# Binding the helix, loop and strand of an acylphosphatase

This site on a Desulfurella acylphosphatase mixes lysines and glutamates with aliphatic side chains and exposed backbone, where a helix runs through a loop into a strand. An antibody Fv must cover the nonpolar patches while compensating the polar groups for the water it displaces.

Target: MSVCKFIRITGKVQNVGFRAYLETIAKQLGLSGYVRNVGTNIVESVVCGERELVAKYISACKIGPKRAIVENLEVQDAQNTNYEGFNIWL

Starting Fv: VH: QVQLVQSGAEVKKPGSSVKVSCKASGYKNTYQDYSWVRQAPGQGLEYLGYILSEVWFTNYNDKFKGRVTITADKSTSTAYMELSSLRSEDTAVYYCARSRWRPPPGQGNVWGQGTMVTVSS VL: DVVMTQSPLSLPVTLGQPASISCRSSQSVDDEFPFPVPYWFQQRPGQSPRRLIYKISKRASGVPDRFSGSGSGTDFTLKISRVEAEDVGVYYCMQTDLLGKTFGQGTKLEIK

Predicted starting complex, target first:
């Protein structure tokens, strides 16, 4: 069963390799969606795919790359807009 | 102030089941991950499993697969761990833990006070 | 399965002196996927565990500067620069690989 989630990651999460970290993970898991920076301290993502694989991606968002400090994580339902692969958005 | 309050101590016979509750309060975000860990008397910490309720996903330590069930009720902010087919070696303090998101820096954990489960004839 | 091995298992320390606890992972830790990340926990007598260190070297909120973590690959270390009476307890390393968690055996720190 496929699910889509919107994720907002708040903290010391920009300029720490977070988007590349998540893109690598999403591609390895075969997930679709996007990740982007918002403001100065937010990374937002939509991720779609198998429930177990989306759970792995969310766990990766909680942890973050070595230099990140994740201070808050919000997860909400998202509409599936049939994303083509997984991409970093500007 | 964030807290996890667990249900009270239980005494069980071998072969029965126990269900421990873990109620969260003081949280402002909706991210609900609960981990369960146990500690036998005089022993170290042992991971049982966890739930990420946002995607209805559970993960279990293979040692306990088939005997442990972890659930959560989002409306009451309560997680549950049920261990079946109890044995004397399941005598332990059972802890729940959940991500702490405040105060900064985030990513700490809040632990419940622990629930003593004693399995004896 | 990942195994975390701690040494020493018992650590008597003179008050005010440094202490060092080692943890070895059966699998190498790096910053690629999967991302196994060592943590350190403290459990004071009669209390629930609390996190000291996450992501190898980052102190959790409220942890004194005398605690530090380091390491890479398979070998990780928790150091206390000057042991105080409140530091008595059991220290655990832990590794997580996104979904699973594995604890070391624990190191009991006591004042001698």
């Amino acid at each position: 069963m496929s699910v889509c989630k919107f994720i907002r990651i708040t903290g010391k999460v920009q300029n720490v390799g977070f988007r590349a970290y998540l893109e690598t993970i999403a591609k390895q898991l075969g997930l679709s969606g996007y990740v982007r920076n918002v403001g100065t301290n937010i990374v937002e993502s939509v991720v779609c795919g198998e429930r177990e694989l989306v759970a792995k991606y969310i766990s990766a968002c909680k942890i973050g790359p070595k230099r990140a400090i994740v201070e808050n994580l919000e997860v909400q339902d998202a509409q599936n807009t049939n994303y083509e692969g997984f991409n970093i958005w500007l | 102030q964030v807290q996890l309050v667990q249900s009270g101590a239980e005494v069980k016979k071998p072969g029965s089941s126990v269900k421990v509750s873990c109620k969260a309060s003081g949280y402002k975000n909706t991210y609900q991950d609960y981990s369960w860990v146990r500690q036998a008397p005089g022993q170290g910490l042992e991971y049982l499993g966890y739930i990420l309720s946002e995607v209805w996903f559970t993960n279990y330590n293979d040692k306990f697969k088939g005997r442990v069930t972890i659930t959560a009720d989002k409306s009451t902010s309560t997680a549950y761990m049920e261990l079946s087919s109890l044995r004397s070696e399941d005598t332990a303090v059972y802890y729940c833990a959940r991500s702490r998101w405040r105060p900064p820096p985030g990513q700490g954990n809040v632990w419940g006070q622990g629930t003593m489960v004693t399995v004896s004839s | 399965d990942v195994v975390m091995t701690q040494s020493p298992l018992s650590l008597p320390v003179t008050l005010g002196q440094p202490a060092s606890i080692s943890c070895r992972s059966s699998q190498s830790v790096d910053d690629e996927f999967p991302f196994p990340v060592p943590y350190w926990f403290q459990q004071r007598p009669g209390q629930s565990p609390r996190r000291l260190i996450y992501k190898i070297s980052k102190r959790a909120s409220g942890v004194p500067d005398r605690f530090s973590g380091s390491g890479s690959g398979t070998d990780f270390t928790l150091k206390i620069s000057r042991v105080e009476a409140e530091d008595v307890g059991v220290y655990y390393c832990m590794q997580t690989d996104l979904l699973g968690k594995t604890f070391g055996q624990g190191t009991k720190l006591e004042i001698k």

Structures and changes in binding are both computed here, rather than measured in the lab. HC and LC mark the binder's heavy and light chains, and residues without either label belong to the target. Numbering is sequential along each chain, without an antibody scheme. Each variant is made from the template, the best design so far, which changes only when a variant improves on it.

## The heavy-chain loops and nearby LC CDR1

Should the binder carry HC P104->Q and HC Q107->M, its predicted affinity holds roughly steady. Neither residue at HC 104 has a lasting contact. At HC 107, glutamine's hydrogen bond to the K62 backbone gives way to methionine lying against K62 and I63. The new packing may offset the lost bond, and the template stays unchanged.

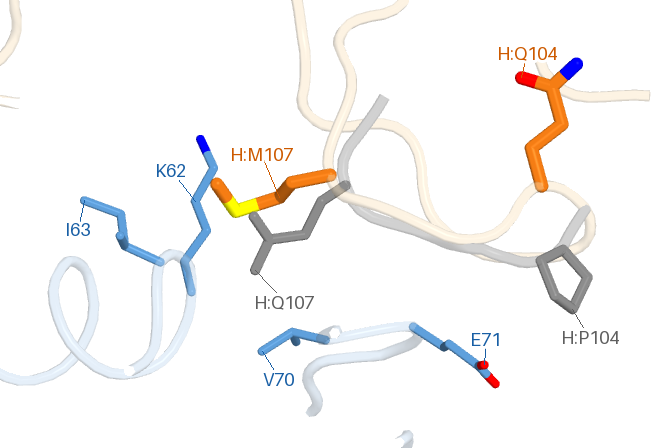
HC Q107->M and HC P104->Q near K62, I63, V70 and E71, with old side chains gray, new ones orange and target residues blue. These views use one predicted model apiece and draw its polar contacts as dashes; the discussion ignores those that don't recur across predictions.

With HC D33->S and LC F33->M installed, the Fv is predicted to be a far inferior binder. In the template, HC D33 forms a salt bridge with K62, and LC F33 rests on I25 and Q28. The variant cannot be placed reliably on the target. Losing the charge that pairs with K62 is a plausible cause, but neither mutation is tested alone.

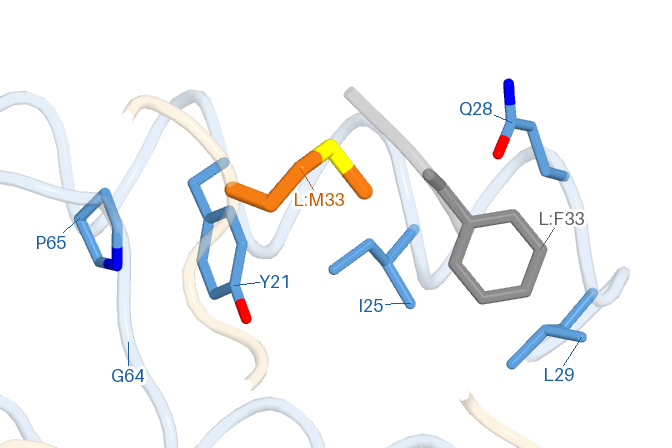
LC F33->M laid onto the template's pose, near Y21, I25, Q28 and L29.

Versus the template, HC E54->S is expected to bind worse. The glutamate touches V75 and hydrogen-bonds to K5 through its own backbone. Serine has the same backbone but less reach, so the loss may come from side-chain packing or charge. The variant's placement is too uncertain to tell.

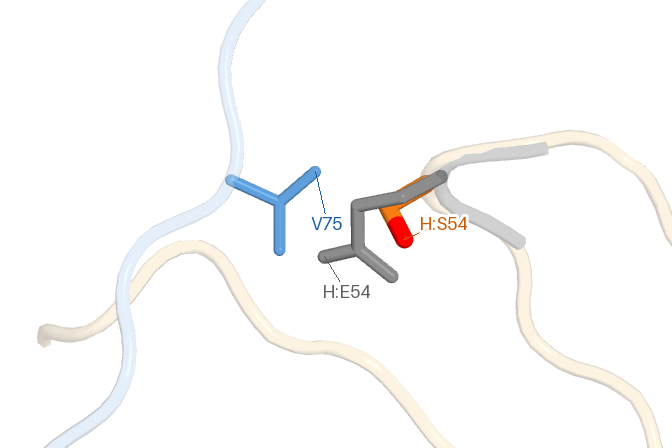
HC E54->S beside V75.

The HC W101->N and HC P104->L mutations severely compromise predicted affinity. The tryptophan spans K62 on the helix and V70, E71, N72 and L73 on the strand, while HC P104 has no regular partner. No dependable bound arrangement emerges for the variant. Replacing a broad ring with a small amide is the likelier cause, although leucine may contribute.

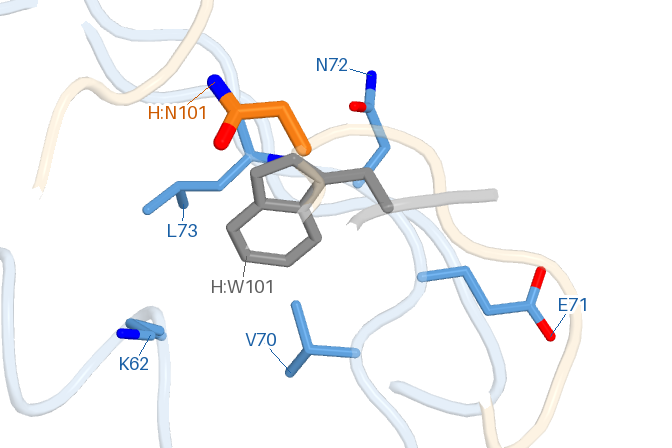
HC W101->N laid onto the template's pose, with K62 and V70 through L73.

Should the binder carry HC P104->G, its predicted affinity rises. Where proline makes no lasting contact, the glycine backbone hydrogen-bonds to E71. Proline restricts backbone rotation and lacks an amide hydrogen, whereas glycine has that hydrogen and turns freely, which probably helps the loop meet the strand. This variant becomes the template.

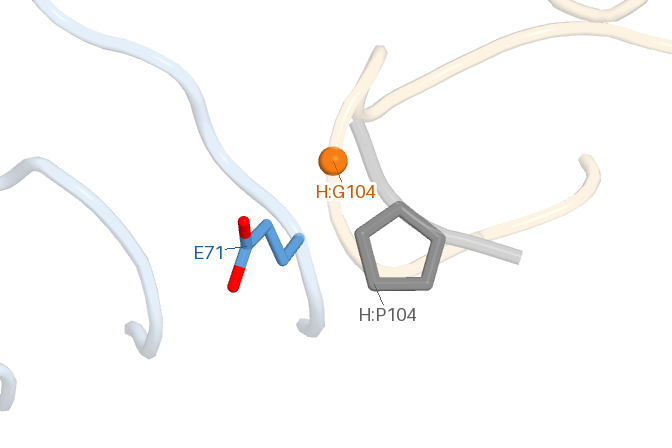
HC P104->G beside E71.

## Around the target helix

With LC T96->V and LC D97->S installed, the Fv is modelled as an inferior binder. Neither position touches the target consistently, before or after. Yet neighboring LC L98 loses the hydrogen bond from its backbone to S59, and LC L99 leaves K56. The mutated residues may therefore help shape the loop that presents these leucines.

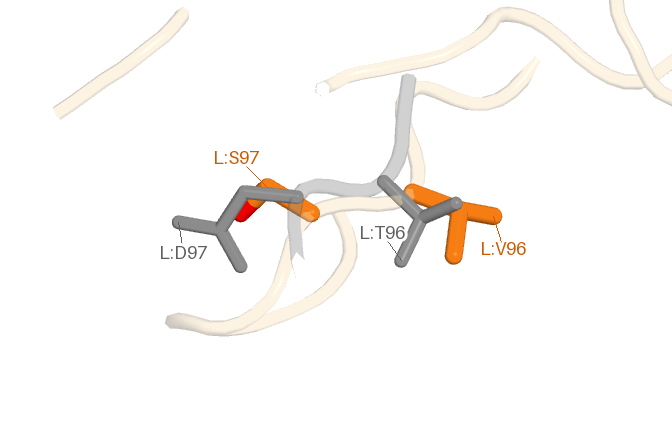
LC T96->V and LC D97->S, with no target residue close enough to draw.

Versus the template, HC W101->Y is predicted to bind far worse. Tyrosine keeps E71, N72 and L73 but no longer covers K62 or V70. HC G104 also loses its bond to E71, and HC Q107 its packing against K62. Being aromatic is apparently insufficient here: the larger indole of tryptophan seems needed to bridge helix and strand.

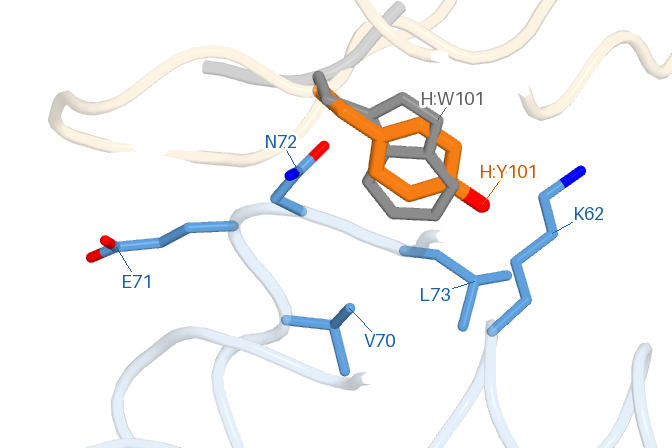
HC W101->Y among K62, V70, E71, N72 and L73.

The HC V55->E and LC K55->L mutations sharply reduce computed affinity. HC V55 normally sits against K5, R51 and A55, while LC K55 hydrogen-bonds to the backbone of I63, P65 and A68. The variant has no trustworthy pose. A leucine side chain cannot donate those bonds, and glutamate may be costly to bury, so either mutation could be responsible.

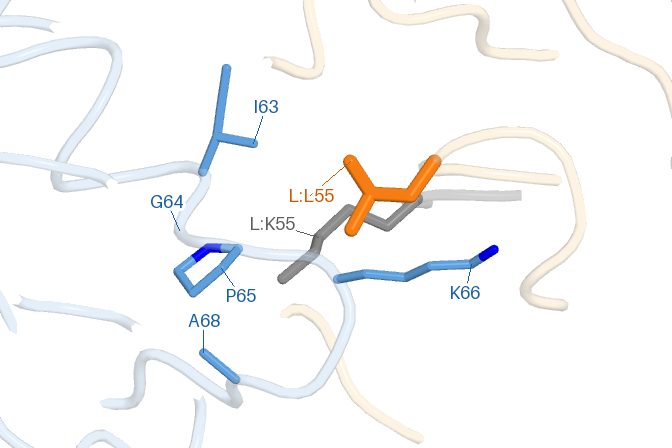
LC K55->L beside I63, G64, P65, K66 and A68.

Should the binder carry LC L98->I, its predicted affinity falls steeply. Leucine lies along K56, S59 and A60, with its backbone bonded to S59. Isoleucine still touches K56 and S59 but loses A60 and the hydrogen bond. These side chains are isomers, so shape is the likely issue: branching next to the backbone may prevent a close fit to the helix.

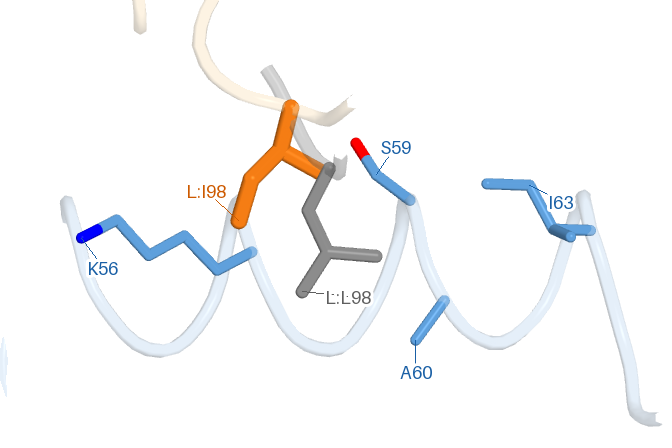
LC L98->I with K56, S59, A60 and I63.

With HC F57->E installed, the Fv is expected to be a much poorer binder. Phenylalanine covers E52 and A55; glutamate keeps A55 and forms a salt bridge with R51. HC E54 also gains a salt bridge, to K62, but HC Y31 loses I58, HC S99 its bond to K62, and HC W101 its contact with E71. New ion pairs apparently cannot repay the lost ring and the wider disturbance.

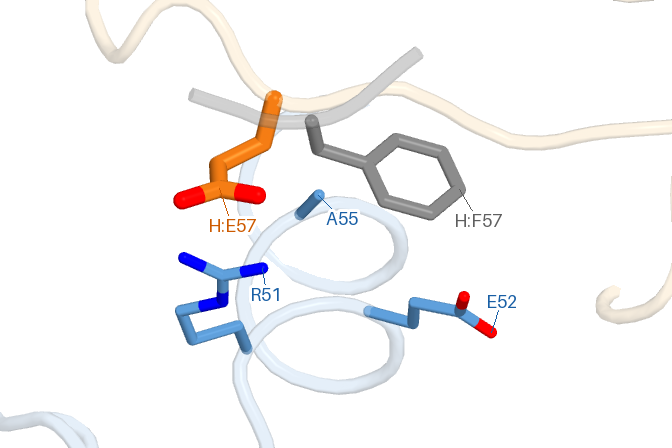
HC F57->E beside R51, E52 and A55.

Versus the template, HC Q107->E with LC F33->H is predicted to bind worse. The glutamine packs against K62 and bonds to its backbone, whereas glutamate bonds to the I63 backbone. LC F33 touches I25 and L29 in this template, but histidine finds no steady partner. The bond from HC G104 to E71 also disappears. Reduced packing on either chain could explain the decline.

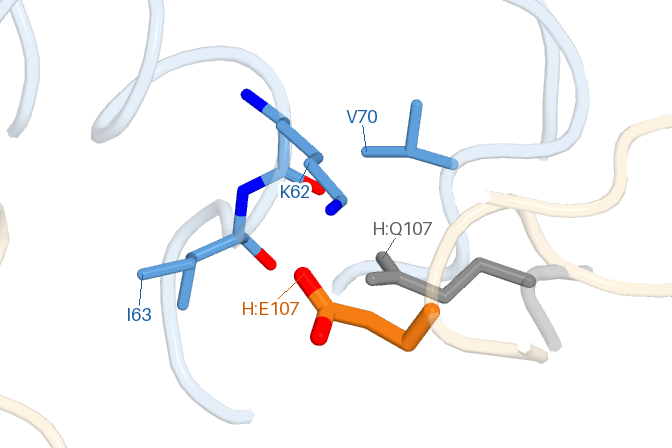
HC Q107->E near K62, I63 and V70.

Together, the HC W101->Y and LC L98->I mutations greatly compromise modelled affinity. Tyrosine retains V70, E71 and N72 but misses K62 and L73, and isoleucine holds only K56. Each mutation is already damaging alone, and neither appears to make room for the other.

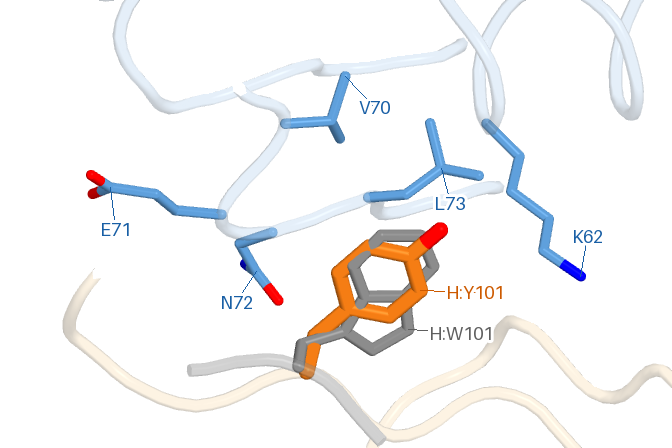
HC W101->Y with K62 and V70 through L73.

Should the binder carry HC T30->N and HC F57->Y, its predicted affinity stays about level. Asparagine preserves threonine's hydrogen bond to the V75 backbone, and tyrosine covers E52 and A55 as phenylalanine does. Set beside the glutamate result, this suggests that HC 57 benefits from a ring and tolerates an added hydroxyl. Neither mutation is carried forward.

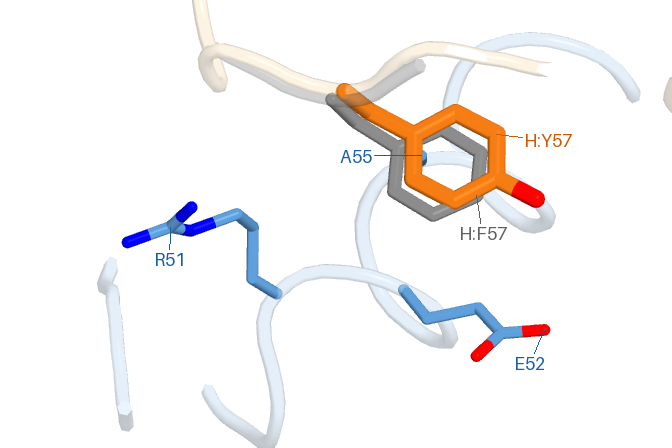
HC F57->Y beside R51, E52 and A55.

## The target loop and the start of the strand

With HC P105->R and HC G106->P installed, the Fv is predicted to be a superior binder, and it becomes the template. HC P105 only grazes I69, and arginine similarly brushes V70 and E71. At HC 106, glycine's faint contacts give way to proline seated against I69. That packing, or a stiffer loop, may explain the gain, although the mutations are not tested separately. HC G104 loses its bond to E71, so that bond seems dispensable in this version of the loop.

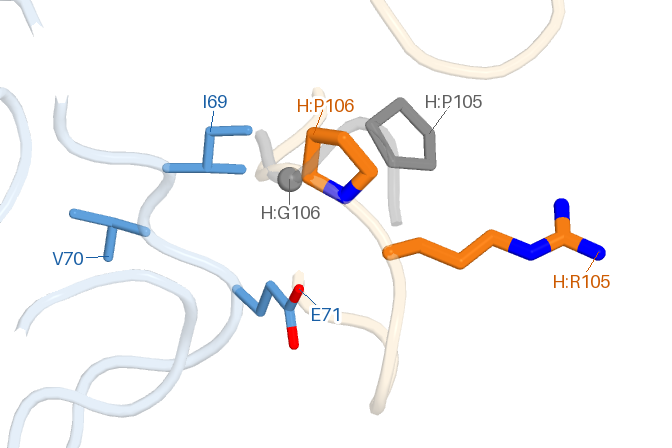
HC G106->P and HC P105->R beside I69, V70 and E71.

Versus this template, LC Y54->W with LC K55->S is expected to bind far worse. At framework position LC 54, tyrosine has no lasting contact and tryptophan merely skims I63. Serine loses all of the lysine's contacts, including the bonds to the I63, P65 and A68 backbone. That is probably the main cost, and the returning bond from HC G104 to E71 does not make up for it.

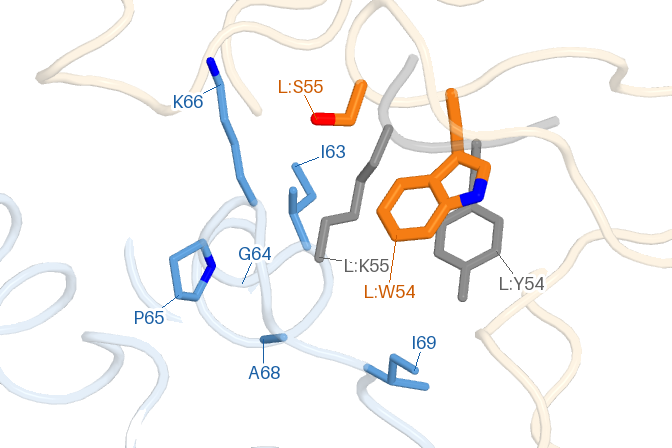
LC K55->S and LC Y54->W near I63, P65, K66, A68 and I69.

The LC K55->Q mutation lowers predicted affinity. Glutamine keeps the hydrogen bond to the I63 backbone but loses those to P65 and A68. Backbone carbonyls at the end of a helix make a favorable site for a positive charge, and lysine's ammonium group can donate in several directions. A neutral amide seems only a partial substitute, even with bonds gained from HC G104 to E71 and from LC K58 to A68.

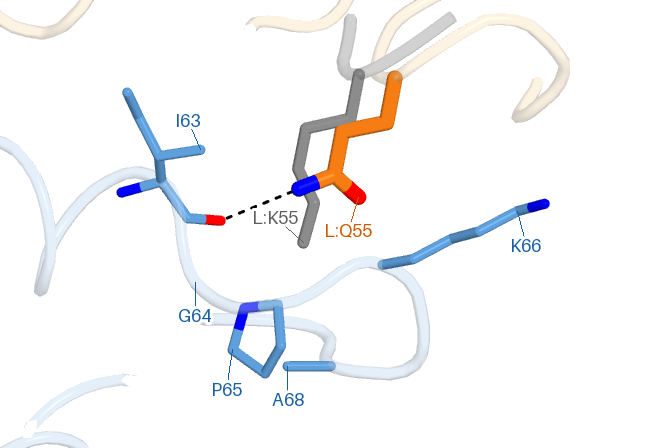
LC K55->Q beside I63, G64, P65, K66 and A68.

Should the binder carry HC W101->M and LC K55->E, its computed affinity falls a long way. The variant has no reliable placement, so only the old contacts offer clues. Methionine lacks the flat surface that spans K62 and the strand, and glutamate would put a negative charge where lysine meets the loop's carbonyls. Both probably hurt, given the earlier single mutations at these positions.

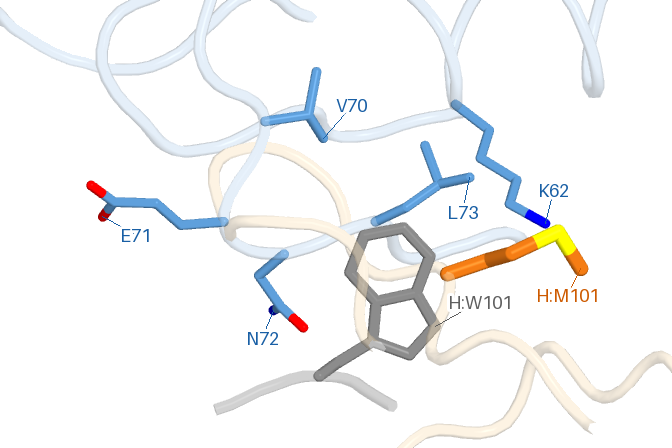
HC W101->M laid onto the template's pose, with K62 and V70 through L73.

## The interface as a whole

The best design carries HC P104->G, HC P105->R and HC G106->P, all in the heavy chain's third CDR. It is predicted to bind far better than the starting Fv, with moderate confidence in the modelled interface.

Final Fv: VH: QVQLVQSGAEVKKPGSSVKVSCKASGYKNTYQDYSWVRQAPGQGLEYLGYILSEVWFTNYNDKFKGRVTITADKSTSTAYMELSSLRSEDTAVYYCARSRWRPGRPQGNVWGQGTMVTVSS VL: DVVMTQSPLSLPVTLGQPASISCRSSQSVDDEFPFPVPYWFQQRPGQSPRRLIYKISKRASGVPDRFSGSGSGTDFTLKISRVEAEDVGVYYCMQTDLLGKTFGQGTKLEIK

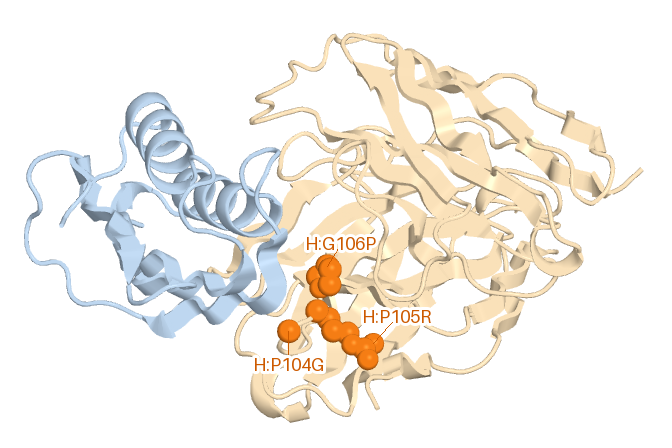
The final complex, with the target pale blue, the binder pale orange and side chains that differ from the start as orange spheres.

The predictions favor tryptophan at HC 101 to span helix and strand, lysine at LC 55 to bond with the target loop's backbone, leucine at LC 98 to fit the helix, and phenylalanine or tyrosine at HC 57 over E52 and A55. Glutamate is preferred to serine at HC 54. Keeping HC D33 opposite K62 and phenylalanine at LC 33 also looks prudent, although that evidence comes from paired mutations. At HC 104 to 106, the favored residues are glycine, arginine and proline, with the proline against I69.

The predictions argue against shrinking HC W101, removing the positive charge of LC K55, moving the branch point of LC L98 or trading the HC 57 ring for an acid. They also suggest care with supporting residues such as LC T96 and LC D97, whose replacement can disturb contacts made by their neighbors.